Designing a minibinder against a DUF1476 domain-containing protein: a round-by-round review

The target is a DUF1476 domain-containing protein from Aureimonas sp. AU20; the sequence used may be one domain of it: MPRGPRVPDPVGQEEEKMSIFPDREAAFEQKFVHDEEVAFLVRMARERRFGLWAAGRMGQDEEAAAAYARSLVKGALDGKTDAELLAEVQRDLAARGVSASPTELQQAMLQAETGARTQVMGADPSALDRR
The binder is a 71-residue minibinder, and its starting sequence was: MPLTPEERRERALGRAGRRQLAELQGETPPSSETWTDDQWIERGLENLDSIEGLKILFAARTEKRAREAEQ

Folding the sequences together gives this model.
Amino acid sequence: MPRGPRVPDPVGQEEEKMSIFPDREAAFEQKFVHDEEVAFLVRMARERRFGLWAAGRMGQDEEAAAAYARSLVKGALDGKTDAELLAEVQRDLAARGVSASPTELQQAMLQAETGARTQVMGADPSALDRR
Amino acid sequence: MPLTPEERRERALGRAGRRQLAELQGETPPSSETWTDDQWIERGLENLDSIEGLKILFAARTEKRAREAEQ
């Protein structure tokens, strides 16, 4: 990450706020483990939300939509890739006669990702919004 | 009496799920401390609208993969 590389250790007035971290190596390790967990939580929440969107396009009621979303999340847990899950949704939509363009699928996934991040990051106030 | 290998495996898998459940409820888990990986995954799948349910999935999947890697 070659941004603003100026000193080996963060020293200076603004970096003094960061240098008050009691253990920088432990903080990085905790952040790495936390980021891995957060990425998993966001992915599961995203697949749930995308499944609910697809179920809505298929005209499913609330219970059926929840079951559909659970099946996608289960597939993700069982090792299906995002591409495989997307292809499954596309097949299911086609089987129900529902037309969804690549643009509509991309928009639905983006909205699902946004909602998933809000759900997960909003529940963890320590999550960082990098700017 | 020492635990059998199967009893040790069950307790190790249940510890992660019991921890997440206790954090969700603020209590010690009941007799469900011996739930299988699939039971914990199912519990998490029923709670996908909460961060706690998602964390249960993470813990259960992590324990299952660790057990499979030993095997």

The site lies on target helices. It combines nonpolar residues (Phe32, Val33, Phe40, Leu41, Met44, Ala45, Val73, Leu77 and Val120) with acidic ones (Glu25, Glu29, Glu36 and Glu37) and basic ones (Arg48, Arg70 and Lys74). The starting binder met it through its helix 3, its helix 4 and the loop between them. Nothing here was tested at the bench: the structures and the effects on binding are all model predictions. Each round made its substitutions in the parent sequence, meaning the best design so far.

Round 1 combined L45E, L48I, I51W and K55R. In the parent sequence, binder Leu45 lay against target Val73 and Lys74, loop residue Leu48 against Arg48, Arg70 and Val73, Ile51 against Leu41, Val120 and Ala123, and Lys55 against Leu41. The set is computed to be unfavorable, and the parent sequence was kept. Glu45 formed a salt bridge with target Lys74 but sat near Asp78, Ile48 lost Arg48, and Trp51 reached Pro125 and Leu128 as the binder shifted. The repulsion between Glu45 and Asp78, both acidic, may have contributed, though four changes came together.

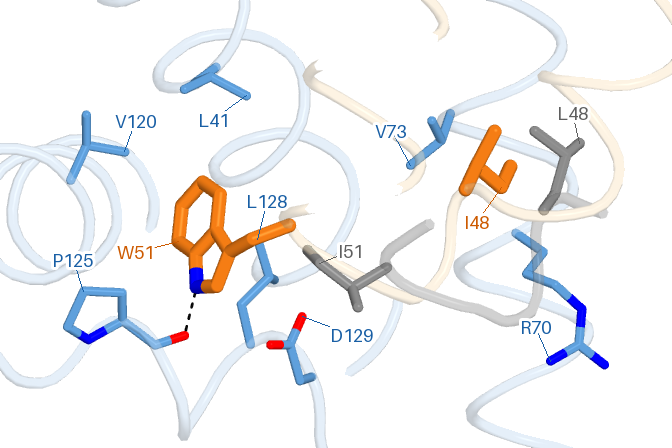
Binder substitutions I51W and L48I near target Leu41, Arg70, Val73, Val120, Pro125 and Leu128, with the old side chains in gray, the new ones in orange and the target's residues in blue; the old binder is laid onto the new pose. Here and below, any dashes link polar atoms that lie close in one sampled model; only those that persist from model to model count as bonds in the text.

Round 2 paired L48S with L57F. Leu48 still covered target Arg48, Arg70 and Val73, while Leu57, on helix 4, rested on Phe40 and Leu77. The pair is inferior by the score, so the parent sequence stood. Ser48 only grazed its old neighbors, whereas Phe57 kept both of its own, and the shifted pose brought binder Arg9 and Leu13 to Phe32. A small polar serine probably gives up nonpolar contact with Val73.

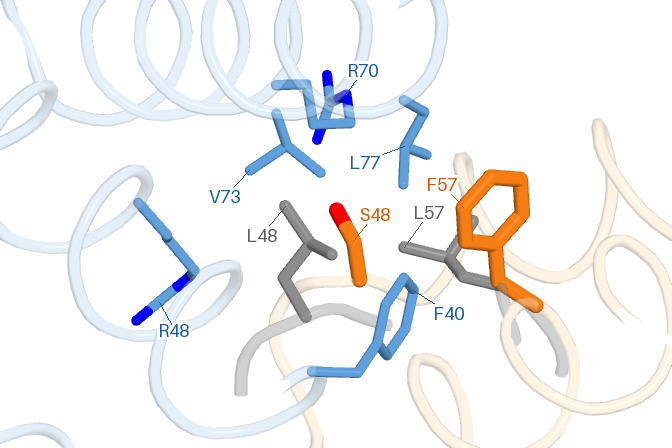
Binder substitutions L48S and L57F, with target Phe40, Arg48, Arg70, Val73 and Leu77.

Round 3 brought L48P, S50G and F58Y. Leu48 had the contacts just described, Ser50 had no lasting contact with the target, and Phe58 on helix 4 lay against target Glu37 and Phe40. The combination is predicted to be severely damaging and was not carried forward. The model gave no reliable placement for this variant, so its contacts cannot be read. Proline and glycine both alter how freely a loop can bend, which is a possible cause.

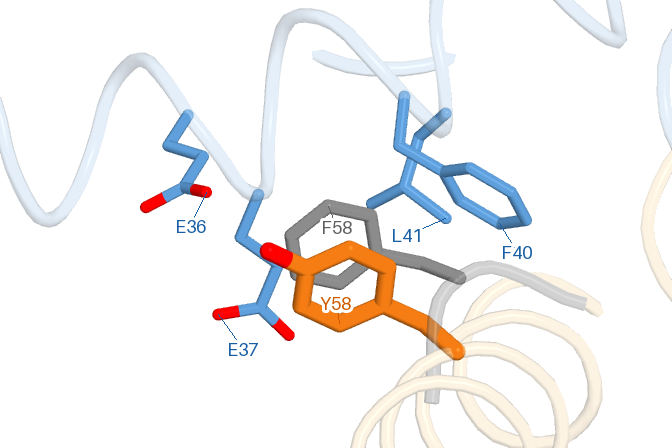
Binder substitution F58Y beside target Glu36, Glu37, Phe40 and Leu41.

Round 4 tested L45N and D49E. Leu45 touched target Val73 and Lys74 from helix 3; Asp49, in the loop, made only marginal contact with Arg48 and Gln119. This variant far underperforms the parent sequence in silico, and the parent was retained. Asn45 turned to Arg70, with its side chain hydrogen-bonding to that residue's backbone, and the backbone of Glu49 hydrogen-bonded to Gln119. New hydrogen bonds did not rescue the score; the loss of nonpolar contact with Val73 may be part of the reason.

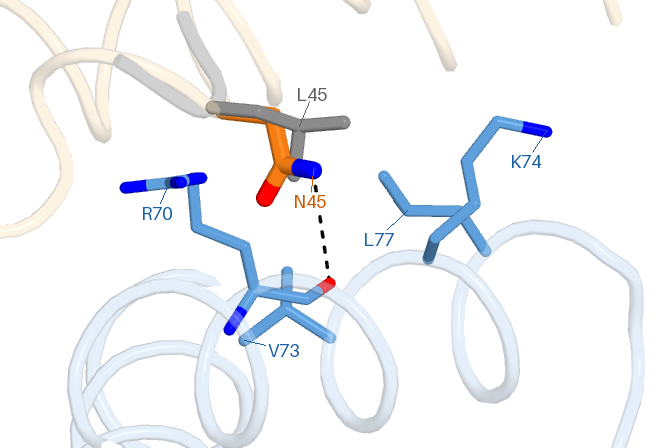
Binder substitution L45N, shown with target Arg70, Val73, Lys74 and Leu77.

Round 5 joined D49E, I51V, L57P and R61K. Asp49 was a marginal neighbor of target Arg48 and Gln119, Ile51 touched Leu41, Val120 and Ala123, Leu57 touched Phe40 and Leu77, and Arg61 lay along Phe40. The set is expected to reduce affinity greatly, and the parent sequence remained in place. Again the predicted placement was too uncertain to interpret. Proline within helix 4 would be expected to disturb the helix, although the other three changes cannot be cleared.

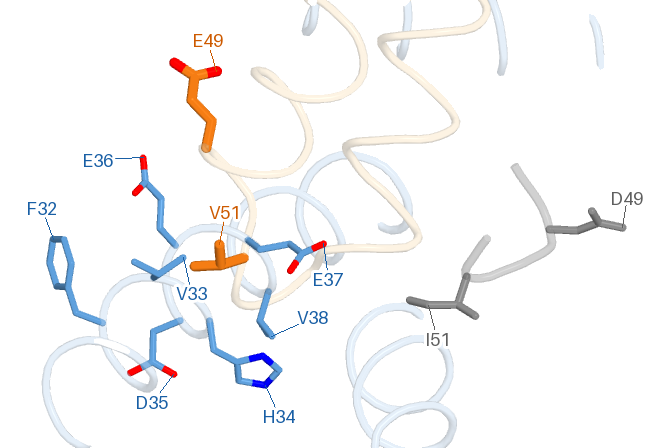
Binder substitutions I51V and D49E, with the variant laid onto the earlier design's pose and target residues from Phe32 to Val38 drawn.

Round 6 introduced Q20L, I41V and F58W. Gln20, on helix 1, had no steady contact; Ile41, on helix 3, touched target Lys74; Phe58 touched Glu37 and Phe40. Together they are computed to be favorable, and all three entered the parent sequence. Trp58 kept both neighbors and added Val33, Val41 held on to Lys74, and Leu20 still touched nothing. Binder Arg9 and Leu13 also gained Phe32, and Leu13 gained Val33. Tryptophan's larger aromatic surface plausibly helped, but the round does not isolate it.

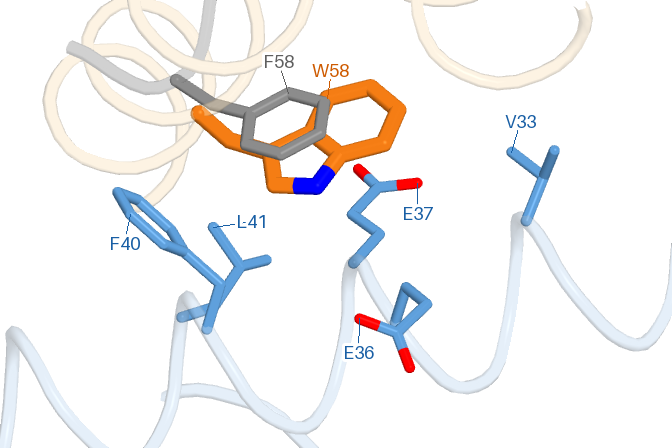
Binder substitution F58W, with target Val33, Glu36, Glu37, Phe40 and Leu41.

Round 7 applied E52G and K55L on helix 4. Glu52 had no steady contact, and Lys55 lay against target Leu41. The outcome is far inferior by the score, leaving the parent sequence unchanged. Leu55 hardly met Leu41, the pose moved, and helix 1 lost contacts that Arg9 and Leu13 had made with Phe32, Val33 and Glu36. A new salt bridge from binder Arg65 to Glu36 did not compensate. Glycine's flexibility may have loosened helix 4.

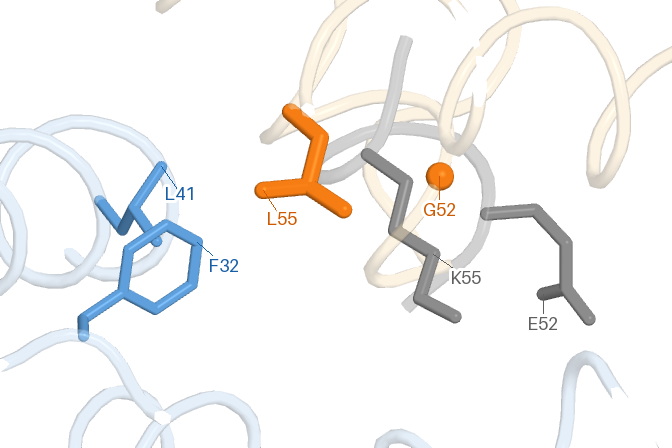
Binder substitutions K55L and E52G near target Phe32 and Leu41, with the old binder laid onto the new pose.

Round 8 put together V41I, E52F and K55S. Val41 touched target Lys74, Glu52 touched nothing steadily, and Lys55 touched Leu41. This trio underperforms in silico, and the parent sequence carried on. Ile41 had only a trace of contact with Leu77, Phe52 found no partner, and Ser55 just reached Leu41 and Leu128. The contacts of Arg9 and Leu13 with Phe32 and Val33 also disappeared. Serine is much shorter than lysine, which may explain the weakened contact at Leu41.

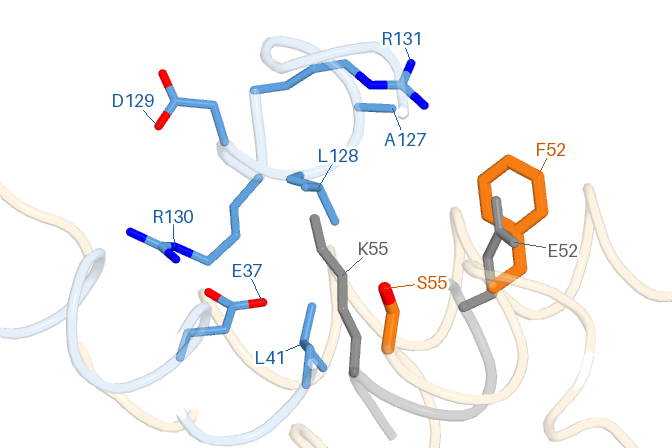
Binder substitutions K55S and E52F, shown with target Glu37, Leu41 and the stretch from Ala127 to Arg131.

Round 9 assembled A12I and G14A on helix 1, T28V in a loop and R43W on helix 3. Ala12 brushed target Glu29 and Val33; the other three residues had no steady contact. The set is predicted to be advantageous, and all four substitutions joined the parent sequence. Ile12 settled against Glu29 and Phe32, while the other new residues still touched nothing. Binder Glu46 gained a salt bridge with Arg70, and Ile51 lost Leu41. The larger nonpolar side chain at 12 likely suits Phe32, but its share of the gain is unknown.

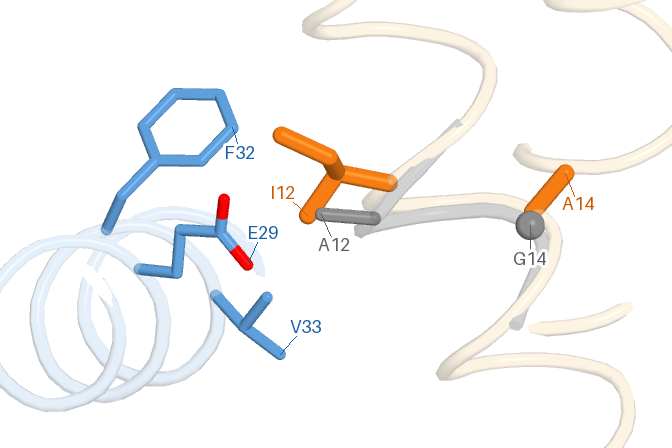
Binder substitutions A12I and G14A, with target Glu29, Phe32 and Val33.

Round 10 made K55V and R61F, both on helix 4. Lys55 lay against target Leu41 and Arg61 against Phe40. The pair is predicted to be strongly damaging, and the parent sequence was not altered. Yet Val55 still touched Leu41, and Phe61 kept Phe40 and added Leu77. The local contacts therefore do not explain the fall. The pose did shift, costing helix 1 its Arg8 salt bridge with Glu25, Arg9's contact with Phe32 and Ile12's with Glu29.

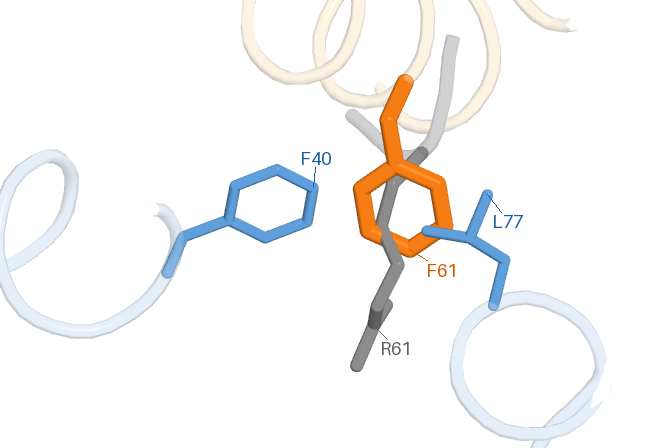
Binder substitution R61F beside target Phe40 and Leu77.

Round 11 grouped S50Q, L54K and K55R. Ser50 had no steady contact, Leu54 on helix 4 rested on target Met44, and Lys55 touched Leu41. The group is expected to reduce affinity sharply, so the parent sequence held. No trustworthy placement emerged to show the new contacts. A charged lysine in place of Leu54 is a poor match for nonpolar Met44, which may have contributed.

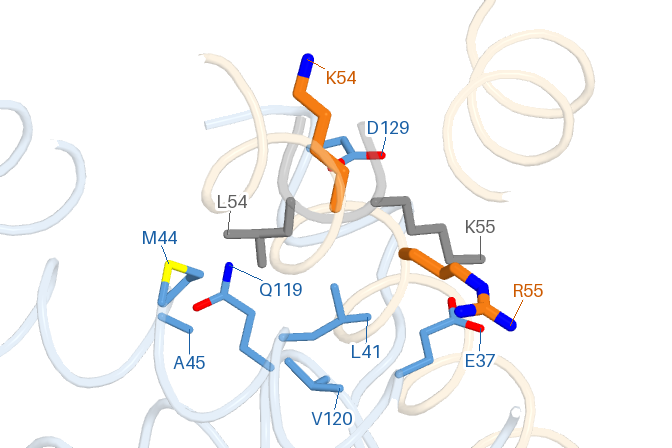
Binder substitutions K55R and L54K, with the variant laid onto the earlier design's pose near target Glu37, Leu41, Met44, Ala45, Gln119 and Val120.

Round 12 matched E46M with K55E. Glu46, on helix 3, formed a salt bridge with target Arg70, and Lys55 lay against Leu41. The result is computed to be highly unfavorable, and neither change was kept. Met46 still touched Arg70 but without the salt bridge; Glu55 lost Leu41 and came near Glu37. The pose shifted and helix 1 again lost contacts with Glu25, Glu29 and Phe32. Losing one attraction and adding an acidic side chain beside Glu37 probably both count against the pair.

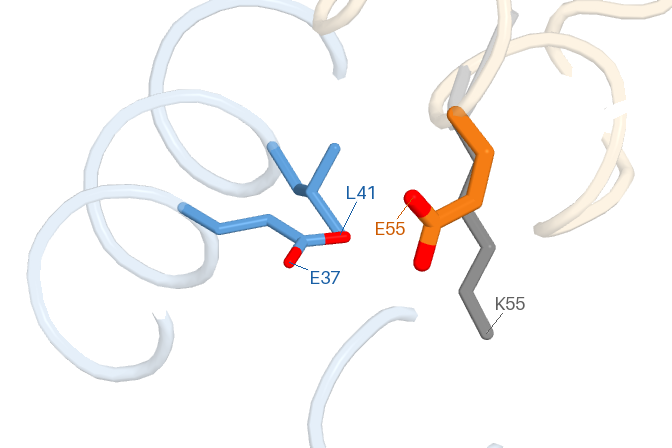
Binder substitution K55E, with target Glu37 and Leu41.

Round 13 consisted of R9I and S50N. Arg9, on helix 1, lay against target Phe32, while Ser50 touched nothing steadily. The variant is far inferior by the score, and the parent sequence stayed. Ile9 had no steady contact, Asn50 barely met Gln119, and the shifted pose lost the contacts of Arg8 with Glu25, Ile12 with Glu29 and Leu13 with Phe32. Isoleucine is shorter than arginine and uncharged, which may be why it did not replace the contact.

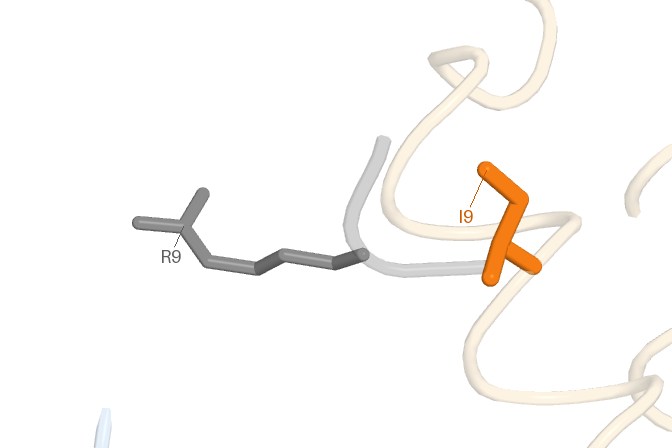
Binder substitution R9I, with the old binder laid onto the new pose and no target residue close enough to be drawn.

Round 14 changed S32A on helix 2 and E52D on helix 4. Neither Ser32 nor Glu52 had a steady target contact. The pair is predicted to be tolerated, scoring about level with the parent sequence, which was kept. Ala32 and Asp52 made no steady contact either, in keeping with the lack of effect.

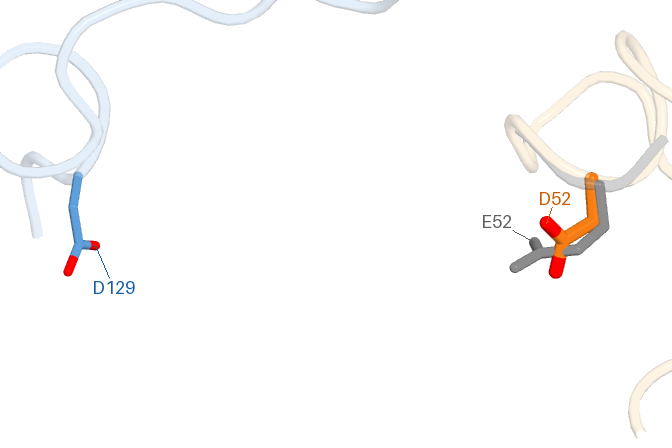
Binder substitution E52D, with target Asp129.

Round 15 held Q25A on helix 1 and E63I on helix 4. Both Gln25 and Glu63 lacked steady contact with the target. The variant outperforms the parent sequence in silico, and both substitutions were carried forward. Ala25 and Ile63 still touched nothing, though binder Leu57 gained target Met44. The contacts do not show why the score rose.

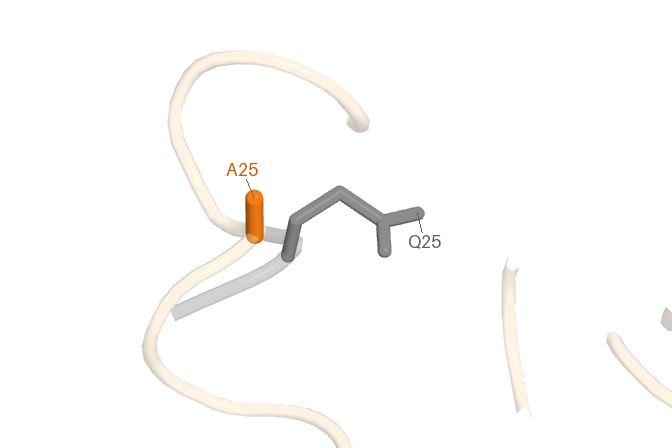
Binder substitution Q25A, with no target residue close enough to be drawn.

Round 16 united Q39E, L45V, I51P and W58F. Gln39 had no steady contact; Leu45 lay against target Val73, Lys74 and Leu77; Ile51 against Val120; and Trp58 against Val33, Glu37 and Phe40. The score is predicted to be essentially unchanged, and the parent sequence was retained. Val45 touched Arg70 and Lys74, Pro51 lost Val120, and Phe58 traded Val33 for Glu36. Binder Glu42 gained a salt bridge with Lys74, while Lys55 lost Leu41. These gains and losses may roughly cancel.

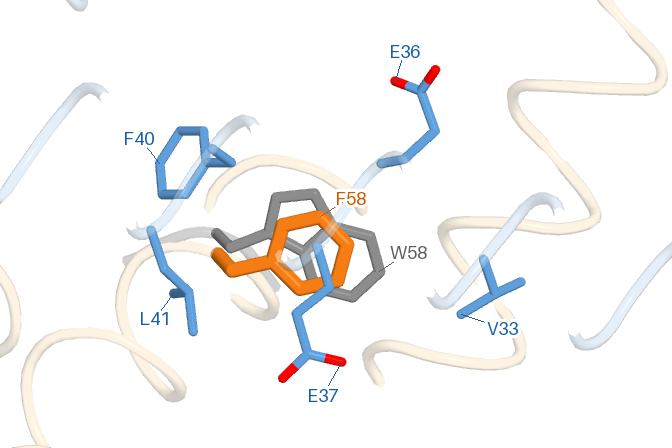
Binder substitution W58F, with target Val33, Glu36, Glu37, Phe40 and Leu41.

Round 17 comprised A16E, L48V, L54F and L57I. Ala16, on helix 1, touched target Val33; Leu48 touched Arg48, Arg70 and Val73; Leu54 grazed several residues, including Met44 and Ala45; and Leu57 touched Phe40, Met44 and Leu77. The set is predicted to be damaging, and the parent sequence was left alone. Glu16 came near Glu37, Val48 lost Val73, and Ile57 lost Met44. Phe54 gained firmer contacts with Met44, Ala45, Arg48 and Val73, but Glu46 lost its salt bridge with Arg70. Placing acidic Glu16 near Glu37 is one plausible cost.

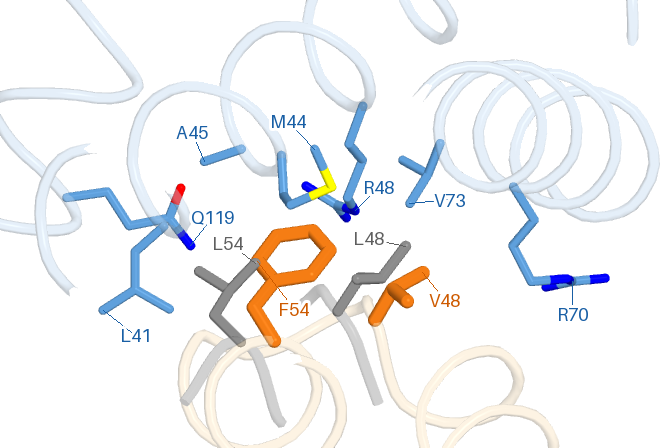
Binder substitutions L54F and L48V, with target Leu41, Met44, Ala45, Arg48, Arg70, Val73 and Gln119.

The best design overall was the parent sequence set in round 15, which is predicted to be far superior to the start: MPLTPEERRERILARAGRRLLAELAGEVPPSSETWTDDQWVEWGLENLDSIEGLKILWAARTIKRAREAEQ

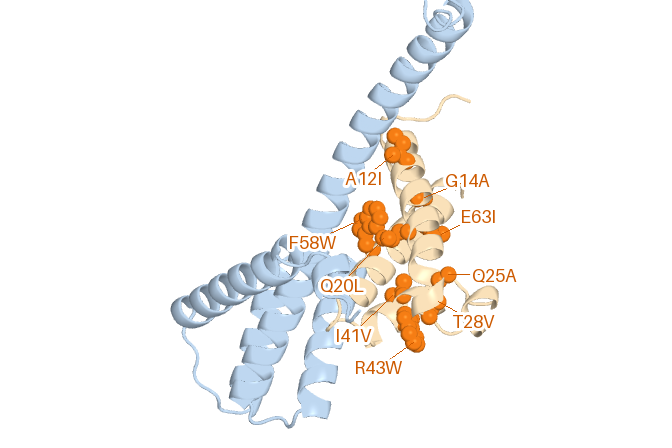
The whole final complex, with the target in pale blue, the binder in pale orange and the side chains that differ from the start as orange spheres.

For this target, the predictions favor a binder that covers the nonpolar helix faces and places charge where the target has the opposite charge. At the center, leucine at binder 57 meets Phe40, Met44 and Leu77; phenylalanine, proline and isoleucine there all came in losing sets. Leucine at 48 covers Arg48, Arg70 and Val73, and isoleucine, serine, proline and valine never appeared in an improved design. Position 45 seems to want a nonpolar side chain: valine was tolerated in company, while glutamate and asparagine came in losing sets.

Position 58 favors a large aromatic. Tryptophan arrived with a gain and phenylalanine in a neutral set, so the preference between them is unsettled. On helix 1, the predictions favor isoleucine at 12 and arginine at 9 against Phe32, with arginine at 15 forming a salt bridge with Glu29. Glutamate at 46 similarly pairs with Arg70.

Lysine at 55 and arginine at 61 are best left alone: every replacement tried came in a losing set, though never by itself. The predictions also advise against new acidic side chains near Glu37 and proline at 57. Proline at 51, by contrast, was tolerated in company. Finally, two of the three improved sets included helix 1 changes without steady target contact, and the third changed only residues that touched nothing, so positions away from the interface deserve attention even when the contacts cannot explain their effect.